Student: The target is a BTB domain-containing protein from Rhynchospora, possibly just one domain of it: MGQLLESKGRVDVNFEVGGKPFGAHKLILAARSPVFEAQLFGSLSDKGTGSIVVDEIEPCVFRALLHFIYTDALPNDANQEDCEMSSTAMMQHLLVAADRYAIDKLKSICEEKLSGSITGETVATTLALAEQHNCPQLRALCLNYAANPKKLVEIALTDGFAHLLLSCPEVIKELRKKLEIINH
The starting binder is a 124-residue nanobody: QVQLVESGGGSVQAGGSLRLSCAASGSTSGILMRAWFRQAPGKGREGVAVILIGTFYADAVKGRFTISQDNAKNTLYLQMNSLKPEDTAMYYCAALAPVPAGSGSGERTLKWYWGQGTQVTVSS
Where is the site?

Tutor: On the target's helices from Pro149 to Asn183. Numbering is sequential along each chain, with no antibody scheme, so every residue we discuss from 149 upward is the target's. All structures and outcomes here are computed, and no binding has been measured. The starting nanobody, our first incumbent, has no reliable pose.

Student: Can the p.Leu32Gly/p.Ile53Leu/p.Phe56His/p.Arg108Tyr mutant out-bind it?

Tutor: No, it is predicted to fall short. These substitutions span all three binding loops, CDR1 to CDR3, but neither design docks convincingly, so contacts cannot explain the loss.

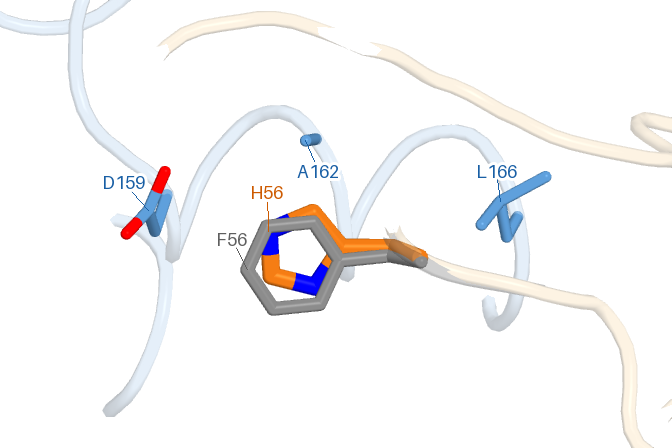
p.Phe56His near target Asp159, Ala162 and Leu166, with the old binder laid onto the new pose; close-ups show old side chains gray, new ones orange and target residues blue. Here and below, any dashes link polar atoms that lie close in one sampled model; the description keeps to bonds found in a majority of the models.

Student: How would p.Leu52Val/p.Ile53Leu change the interaction?

Tutor: It would greatly strengthen it, by prediction, and this becomes the incumbent. A credible pose appears, with two CDR2 residues engaged: Val52 against target Phe161, and Leu53 against Leu175, Arg176 and Leu179. Both substitutions stay hydrophobic, so better shape matching is the likely reason, though their effects cannot be separated.

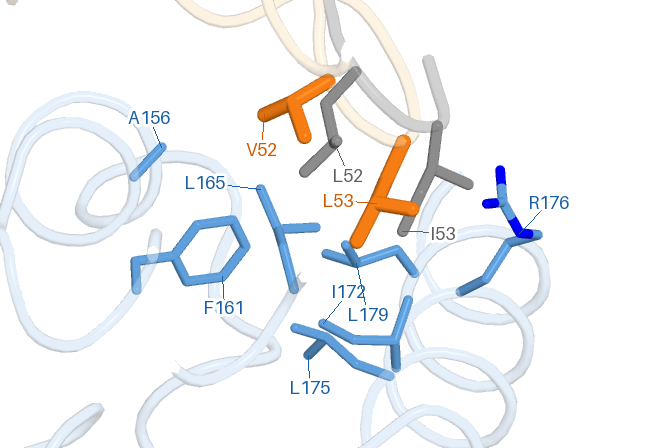
p.Leu52Val and p.Ile53Leu with target Phe161, Leu175, Arg176 and Leu179.

Student: True or false: p.Val50Ile/p.Phe56Lys/p.Tyr57Leu/p.Arg108His would boost affinity.

Tutor: False; predicted affinity goes down. Phe56 lies against target Pro149, Leu152 and Leu179, whereas Lys56 makes only a backbone hydrogen bond to Asn183. In the shifted pose Leu57 takes over Leu152 and Leu179, but Leu53 loses Leu175 and Leu179, and the contacts of positions 50 and 108 fade. Hydrophobic coverage seems poorer overall.

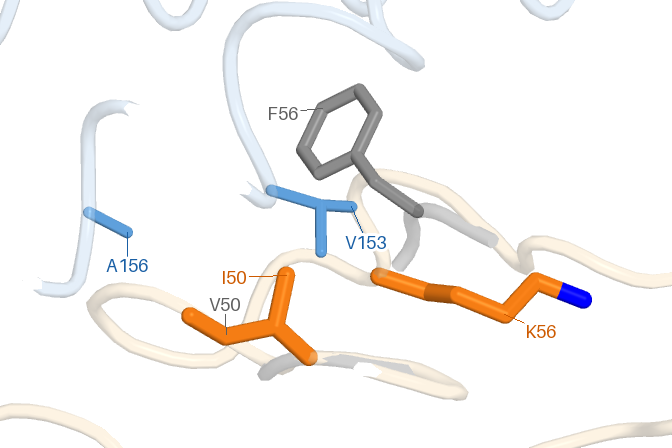
p.Phe56Lys and p.Val50Ile with target Val153 and Ala156, the old binder laid onto the new pose.

Student: Can p.Leu53Tyr/p.Phe56Ser/p.Tyr57Ser/p.Arg108Leu beat the incumbent?

Tutor: No, it falls short in the model. The pose moves, Tyr53 trades leucine's packing for a backbone hydrogen bond to target Arg176, and neither serine holds a contact. Leu108 preserves the Leu166 contact, but small polar serine probably cannot replace the ring at 56.

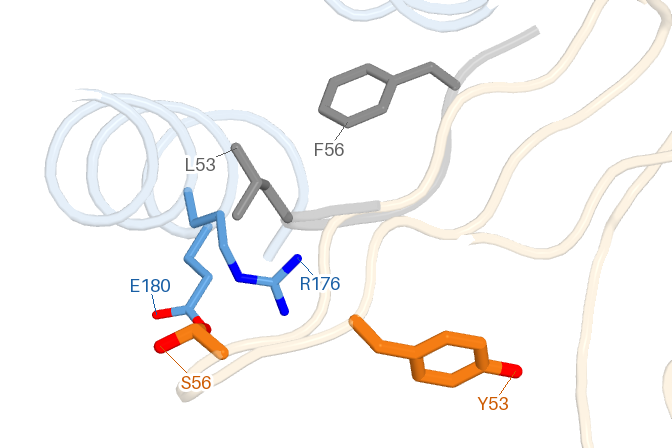
p.Leu53Tyr and p.Phe56Ser with target Arg176 and Glu180, the old binder laid onto the new pose.

Student: What would p.Phe56Tyr/p.Ala58Val do to the interaction?

Tutor: It is predicted to strengthen it, and both substitutions carry forward. Tyr56 keeps the ring against target Pro149, Leu152 and Leu179. Ala58 only grazes Val153, while the larger Val58 rests on it. That added nonpolar contact may explain the gain, although the tyrosine could also contribute.

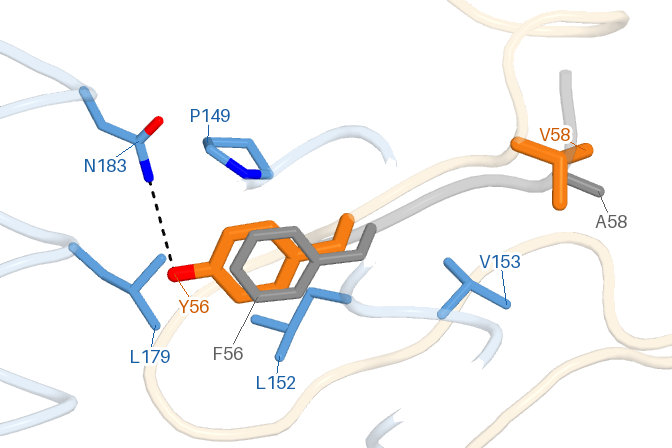
p.Phe56Tyr and p.Ala58Val with target Pro149, Leu152, Val153 and Leu179.

Student: True or false: p.Met33Leu/p.Val50Lys/p.Tyr56Met/p.Tyr57Ile would raise affinity.

Tutor: False; computed affinity drops sharply and no reliable pose remains. In the incumbent, Met33 of CDR1 meets target Ala156 and Phe161, Val50 meets Val153, and Tyr56 covers its patch. Putting a charge against Val153 could be costly, but three other substitutions accompany it.

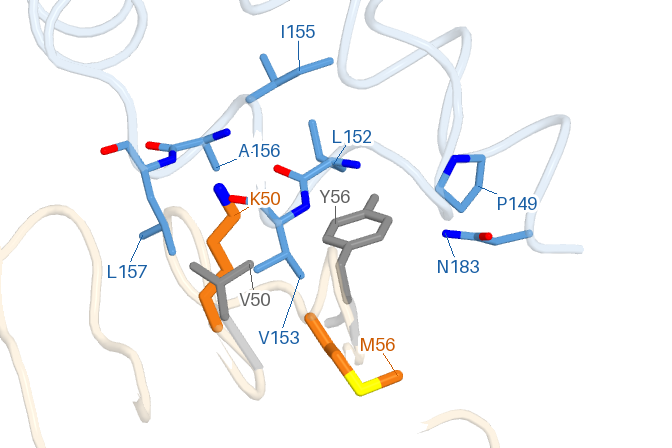
p.Tyr56Met and p.Val50Lys near target Pro149, Leu152 and Val153, the mutant laid onto the earlier pose.

Student: Can p.Leu32Met/p.Arg108Tyr out-bind the incumbent?

Tutor: No, the prediction is roughly a tie, so the incumbent stays. Met32 sits on target Leu165 as leucine does, one nonpolar chain for another. In CDR3, Tyr108 only brushes Leu166, which Arg108 contacts more fully.

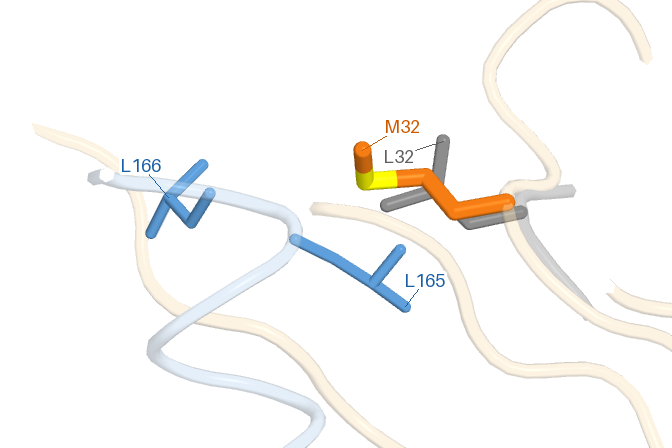
p.Leu32Met with target Leu165 and Leu166.

Student: How would p.Ala101Val/p.Thr109Ile affect binding?

Tutor: It likely wouldn't change it, according to the model, and neither is kept. These CDR3 positions make no lasting target contact before or after, so the extra hydrophobic bulk apparently has nothing to meet.

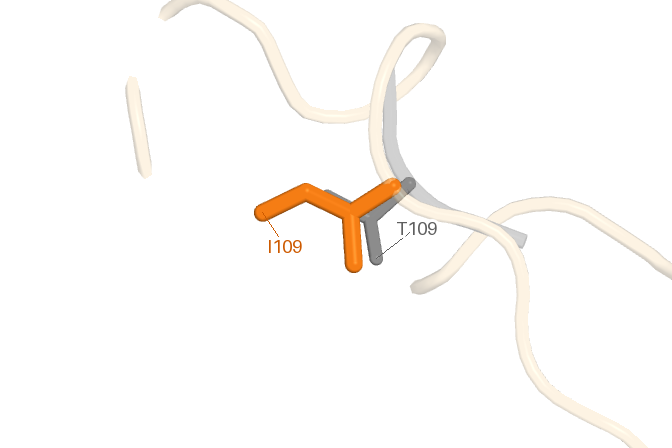
p.Thr109Ile, with no target residue near enough to draw.

Student: True or false: p.Leu32Met/p.Pro98Lys/p.Arg108Tyr/p.Leu110Pro would improve affinity.

Tutor: True, predicted affinity goes up, and this is the new incumbent. Unlike Pro98, Lys98 reaches target Leu166, presumably using its hydrocarbon stem. Pro110 meets Ala162 and His163, where Leu110 meets Ala162 and Leu166. Tyr108 rests on Leu166, and Met33 joins Met32 on Leu165. Since the substitutions at 32 and 108 tie on their own, the gain appears to need Lys98, Pro110 or both.

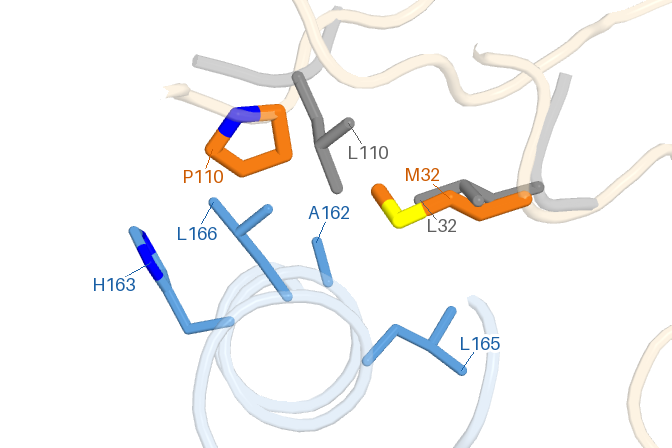
p.Leu110Pro and p.Leu32Met with target Ala162, His163, Leu165 and Leu166.

Student: Can p.Leu53Ile/p.Tyr57Lys/p.Leu96Phe/p.Thr109Ala bind more tightly still?

Tutor: No, it is predicted to fall far short. Leu53 now spans target Ile172, Leu175, Arg176 and Leu179; Ile53 misses Leu179 but adds a backbone hydrogen bond to Arg176. Phe96 in CDR3 reaches Leu165 as well as Ala162, while Val52 loses Leu165 and Tyr108 loses Leu166. Positions 57 and 109 lose only faint contacts. With gains and losses mixed, the size of the drop is hard to explain.

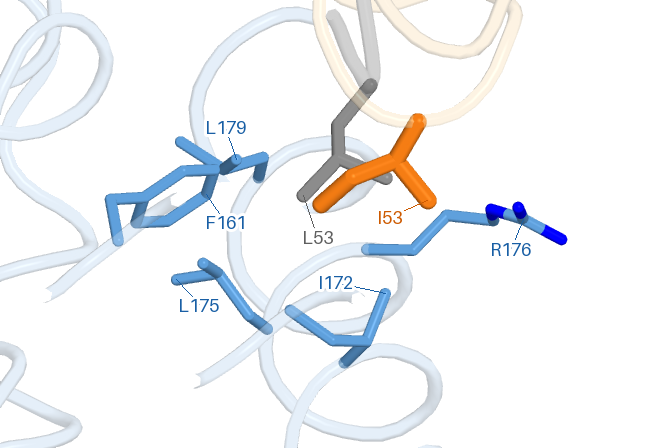
p.Leu53Ile with target Ile172, Leu175, Arg176 and Leu179.

Student: How would p.Ala35Gly/p.Tyr57Phe/p.Asp59Glu/p.Tyr108Phe change things?

Tutor: It would weaken predicted binding greatly. Gly35 and Phe57 give up light contacts with target Leu157 and Val153, position 59 stays unengaged, and Phe108 keeps Leu166. Elsewhere, Val52 loses Leu165 and Leu53 loses Leu179, so the harm may be indirect, through how CDR2 sits.

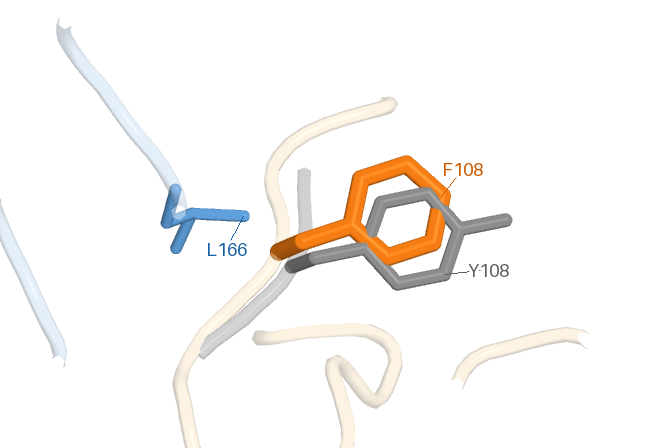
p.Tyr108Phe with target Leu166.

Student: True or false: p.Val50Lys/p.Tyr56Phe would boost affinity.

Tutor: False; modelled affinity plunges, and the docking becomes unreliable. Phe56 covers the same patch as Tyr56 in an earlier incumbent, so suspicion falls on Lys50. It replaces a valine nestled against target Val153 and Leu157, where a long charged chain probably fits badly. Both Lys50 mutants lose the pose.

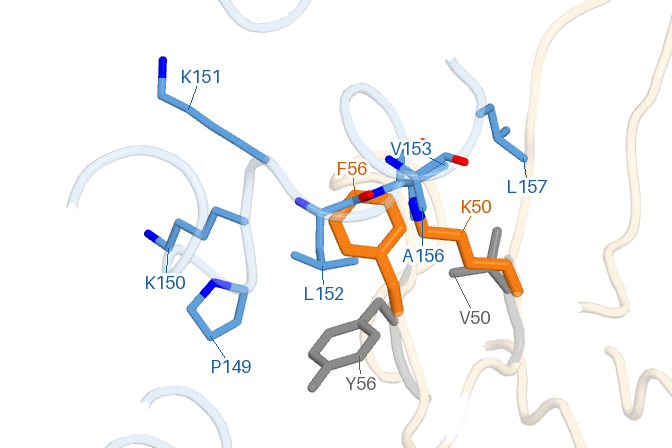
p.Tyr56Phe and p.Val50Lys near target Leu152, Val153 and Leu157, the mutant laid onto the earlier pose.

Student: Can p.Val50Ala/p.Tyr108Phe outdo the incumbent?

Tutor: No, it falls well short in the prediction. Ala50 no longer reaches target Val153 or Leu157, likely leaving a gap, while Met33 loses Leu165 and Leu53 loses Ile172. Phe108 still meets Leu166, but it also appears in another much weaker mutant, so it cannot be cleared.

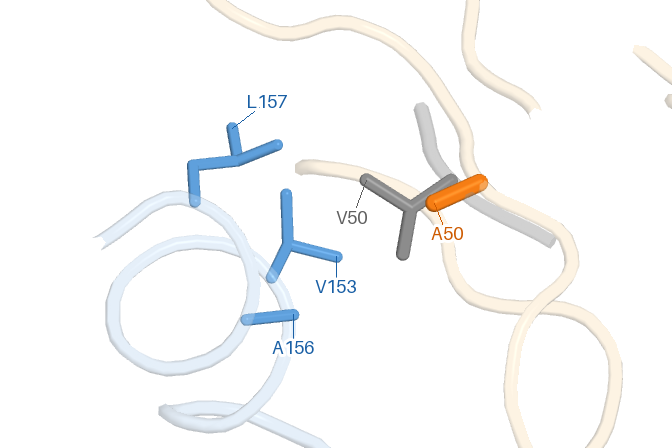
p.Val50Ala with target Val153, Ala156 and Leu157.

Student: How would p.Ala35Val/p.Tyr56Ile/p.Asp59Asn/p.Tyr108Leu alter the interaction?

Tutor: It is expected to weaken it. The pose shifts, and Ile56 meets target Arg176 instead of the tyrosine's three partners. Val35, Asn59 and Leu108 make only glancing contacts. Framework Phe37 loses Leu157, and Leu53 exchanges Leu175 and Arg176 for Leu165. A flat ring at 56 may help hold the nanobody in place.

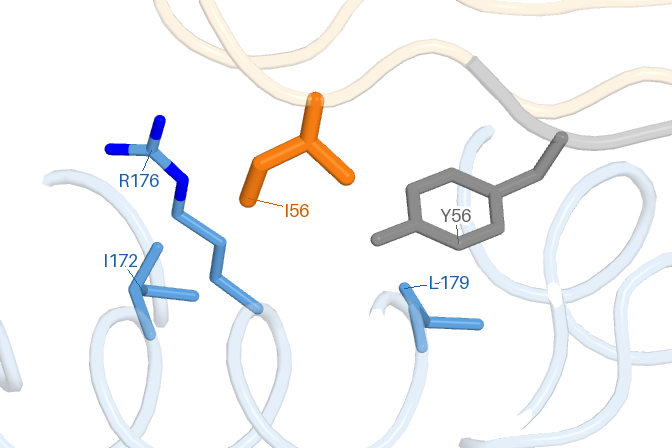
p.Tyr56Ile with target Ile172, Arg176 and Leu179, the old binder laid onto the new pose.

Student: True or false: p.Met32Val/p.Met33Val/p.Thr109Met/p.Trp112Met would increase affinity.

Tutor: False; predicted affinity falls steeply. Val32 keeps target Leu165, Met112 keeps Leu157, and position 109 still skims Leu166. But Val33 only grazes Ala156 and Leu165, which Met33 presses against, and the Val52–Leu165 and Tyr108–Leu166 contacts disappear. Shorter or smaller side chains may fill the interface less well, even when hydrophobic.

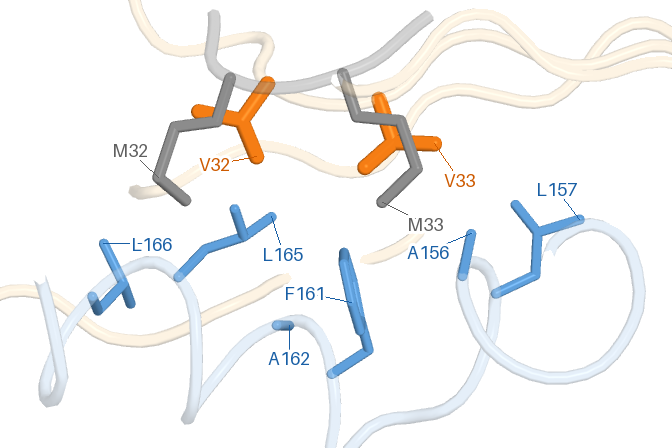
p.Met33Val and p.Met32Val with target Ala156, Leu157, Leu165 and Leu166.

Student: Can p.Leu53Glu/p.Asp59Asn out-bind the incumbent?

Tutor: No, it is modelled as weaker. Glu53 loses all four of leucine's target partners and forms no steady salt bridge with Arg176. Position 59 stays out of contact, so the likelier cause is a charge on a patch that suits nonpolar packing.

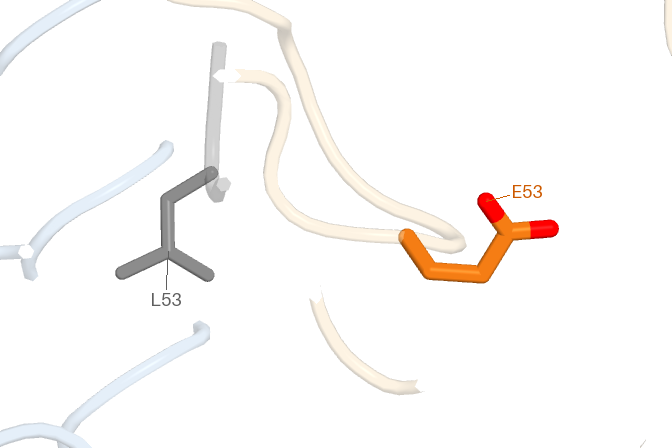
p.Leu53Glu, the old binder laid onto the new pose, with no target residue near enough to draw.

Student: What would p.Tyr57Phe/p.Leu96Met do to binding?

Tutor: It would weaken it, the model suggests. Met96 keeps target Ala162. Phe57 goes from tyrosine's light touch on Val153 to lying on Pro149, Leu152 and Leu179, but Tyr56 loses Pro149, Leu53 loses Leu179 and Tyr108 loses Leu166. Here the ring seems to displace its neighbors more than add to them.

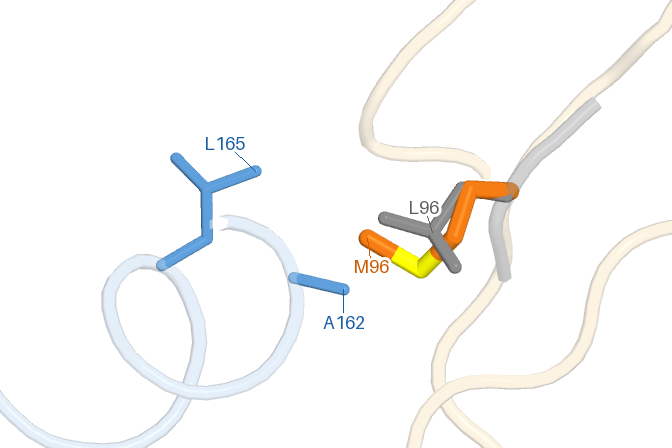
p.Leu96Met with target Ala162 and Leu165.

Student: True or false: p.Asp59Phe/p.Tyr108Ala would boost affinity.

Tutor: False; computed affinity goes down a long way. Phe59, like the aspartate, finds no partner, and Ala108 loses target Leu166, probably being too short. The pose shifts, and Val52, Leu53 and Tyr56 each lose a contact. Either substitution could be responsible.

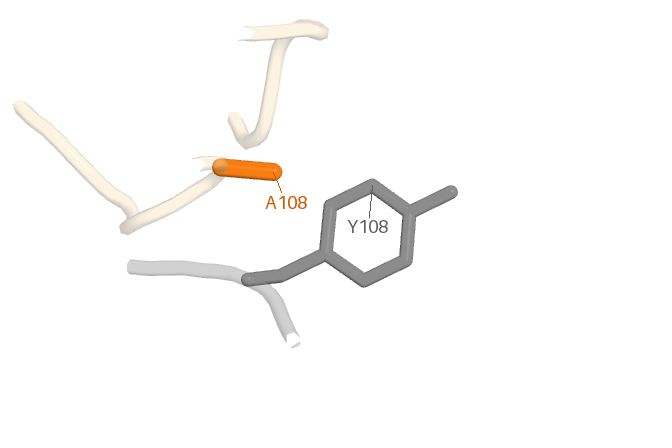
p.Tyr108Ala, the old binder laid onto the new pose, with no target residue near enough to draw.

Student: Which design comes out best overall?

Tutor: The one carrying p.Leu32Met/p.Leu52Val/p.Ile53Leu/p.Phe56Tyr/p.Ala58Val/p.Pro98Lys/p.Arg108Tyr/p.Leu110Pro. It is predicted to bind far better than the start, with a confidently modelled interface.
Its sequence is: QVQLVESGGGSVQAGGSLRLSCAASGSTSGIMMRAWFRQAPGKGREGVAVIVLGTYYVDAVKGRFTISQDNAKNTLYLQMNSLKPEDTAMYYCAALAKVPAGSGSGEYTPKWYWGQGTQVTVSS

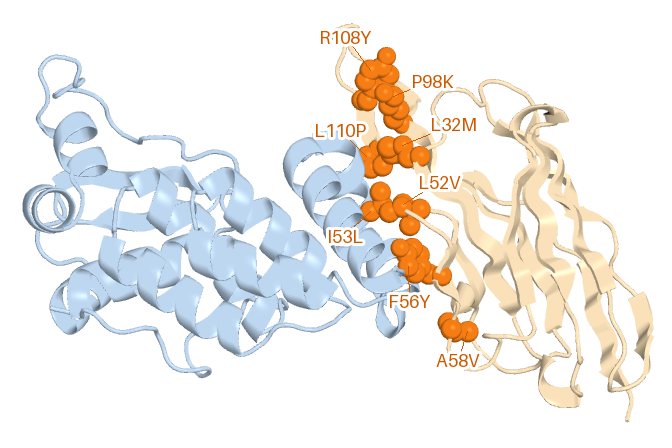
The final complex, target pale blue and binder pale orange, with side chains that differ from the start as orange spheres.

Student: So what does this target want from a binder?

Tutor: The predictions favor close nonpolar packing on its helices, led by CDR2. They favor valine at 50 against target Val153 and Leu157, valine at 52 against Phe161 and Leu165, and leucine at 53 across Ile172, Leu175, Arg176 and Leu179. An aromatic ring suits 56, over Pro149, Leu152 and Leu179, and valine suits 58, on Val153.

Around that core, the binder's Met32 and Met33 cover Leu165, Phe37 and Trp112 cover Leu157, and Leu96 and Pro110 cover Ala162. The long side chains of Lys98 and Tyr108 reach Leu166.

The predictions disfavor charge at 50, 53 or 56, losing the ring at 56, and shrinking 33, 50 or 108. Added bulk that meets no target surface, as at 101, brings no predicted gain. Every mutant changes several positions at once, so each of these single-residue preferences remains an inference.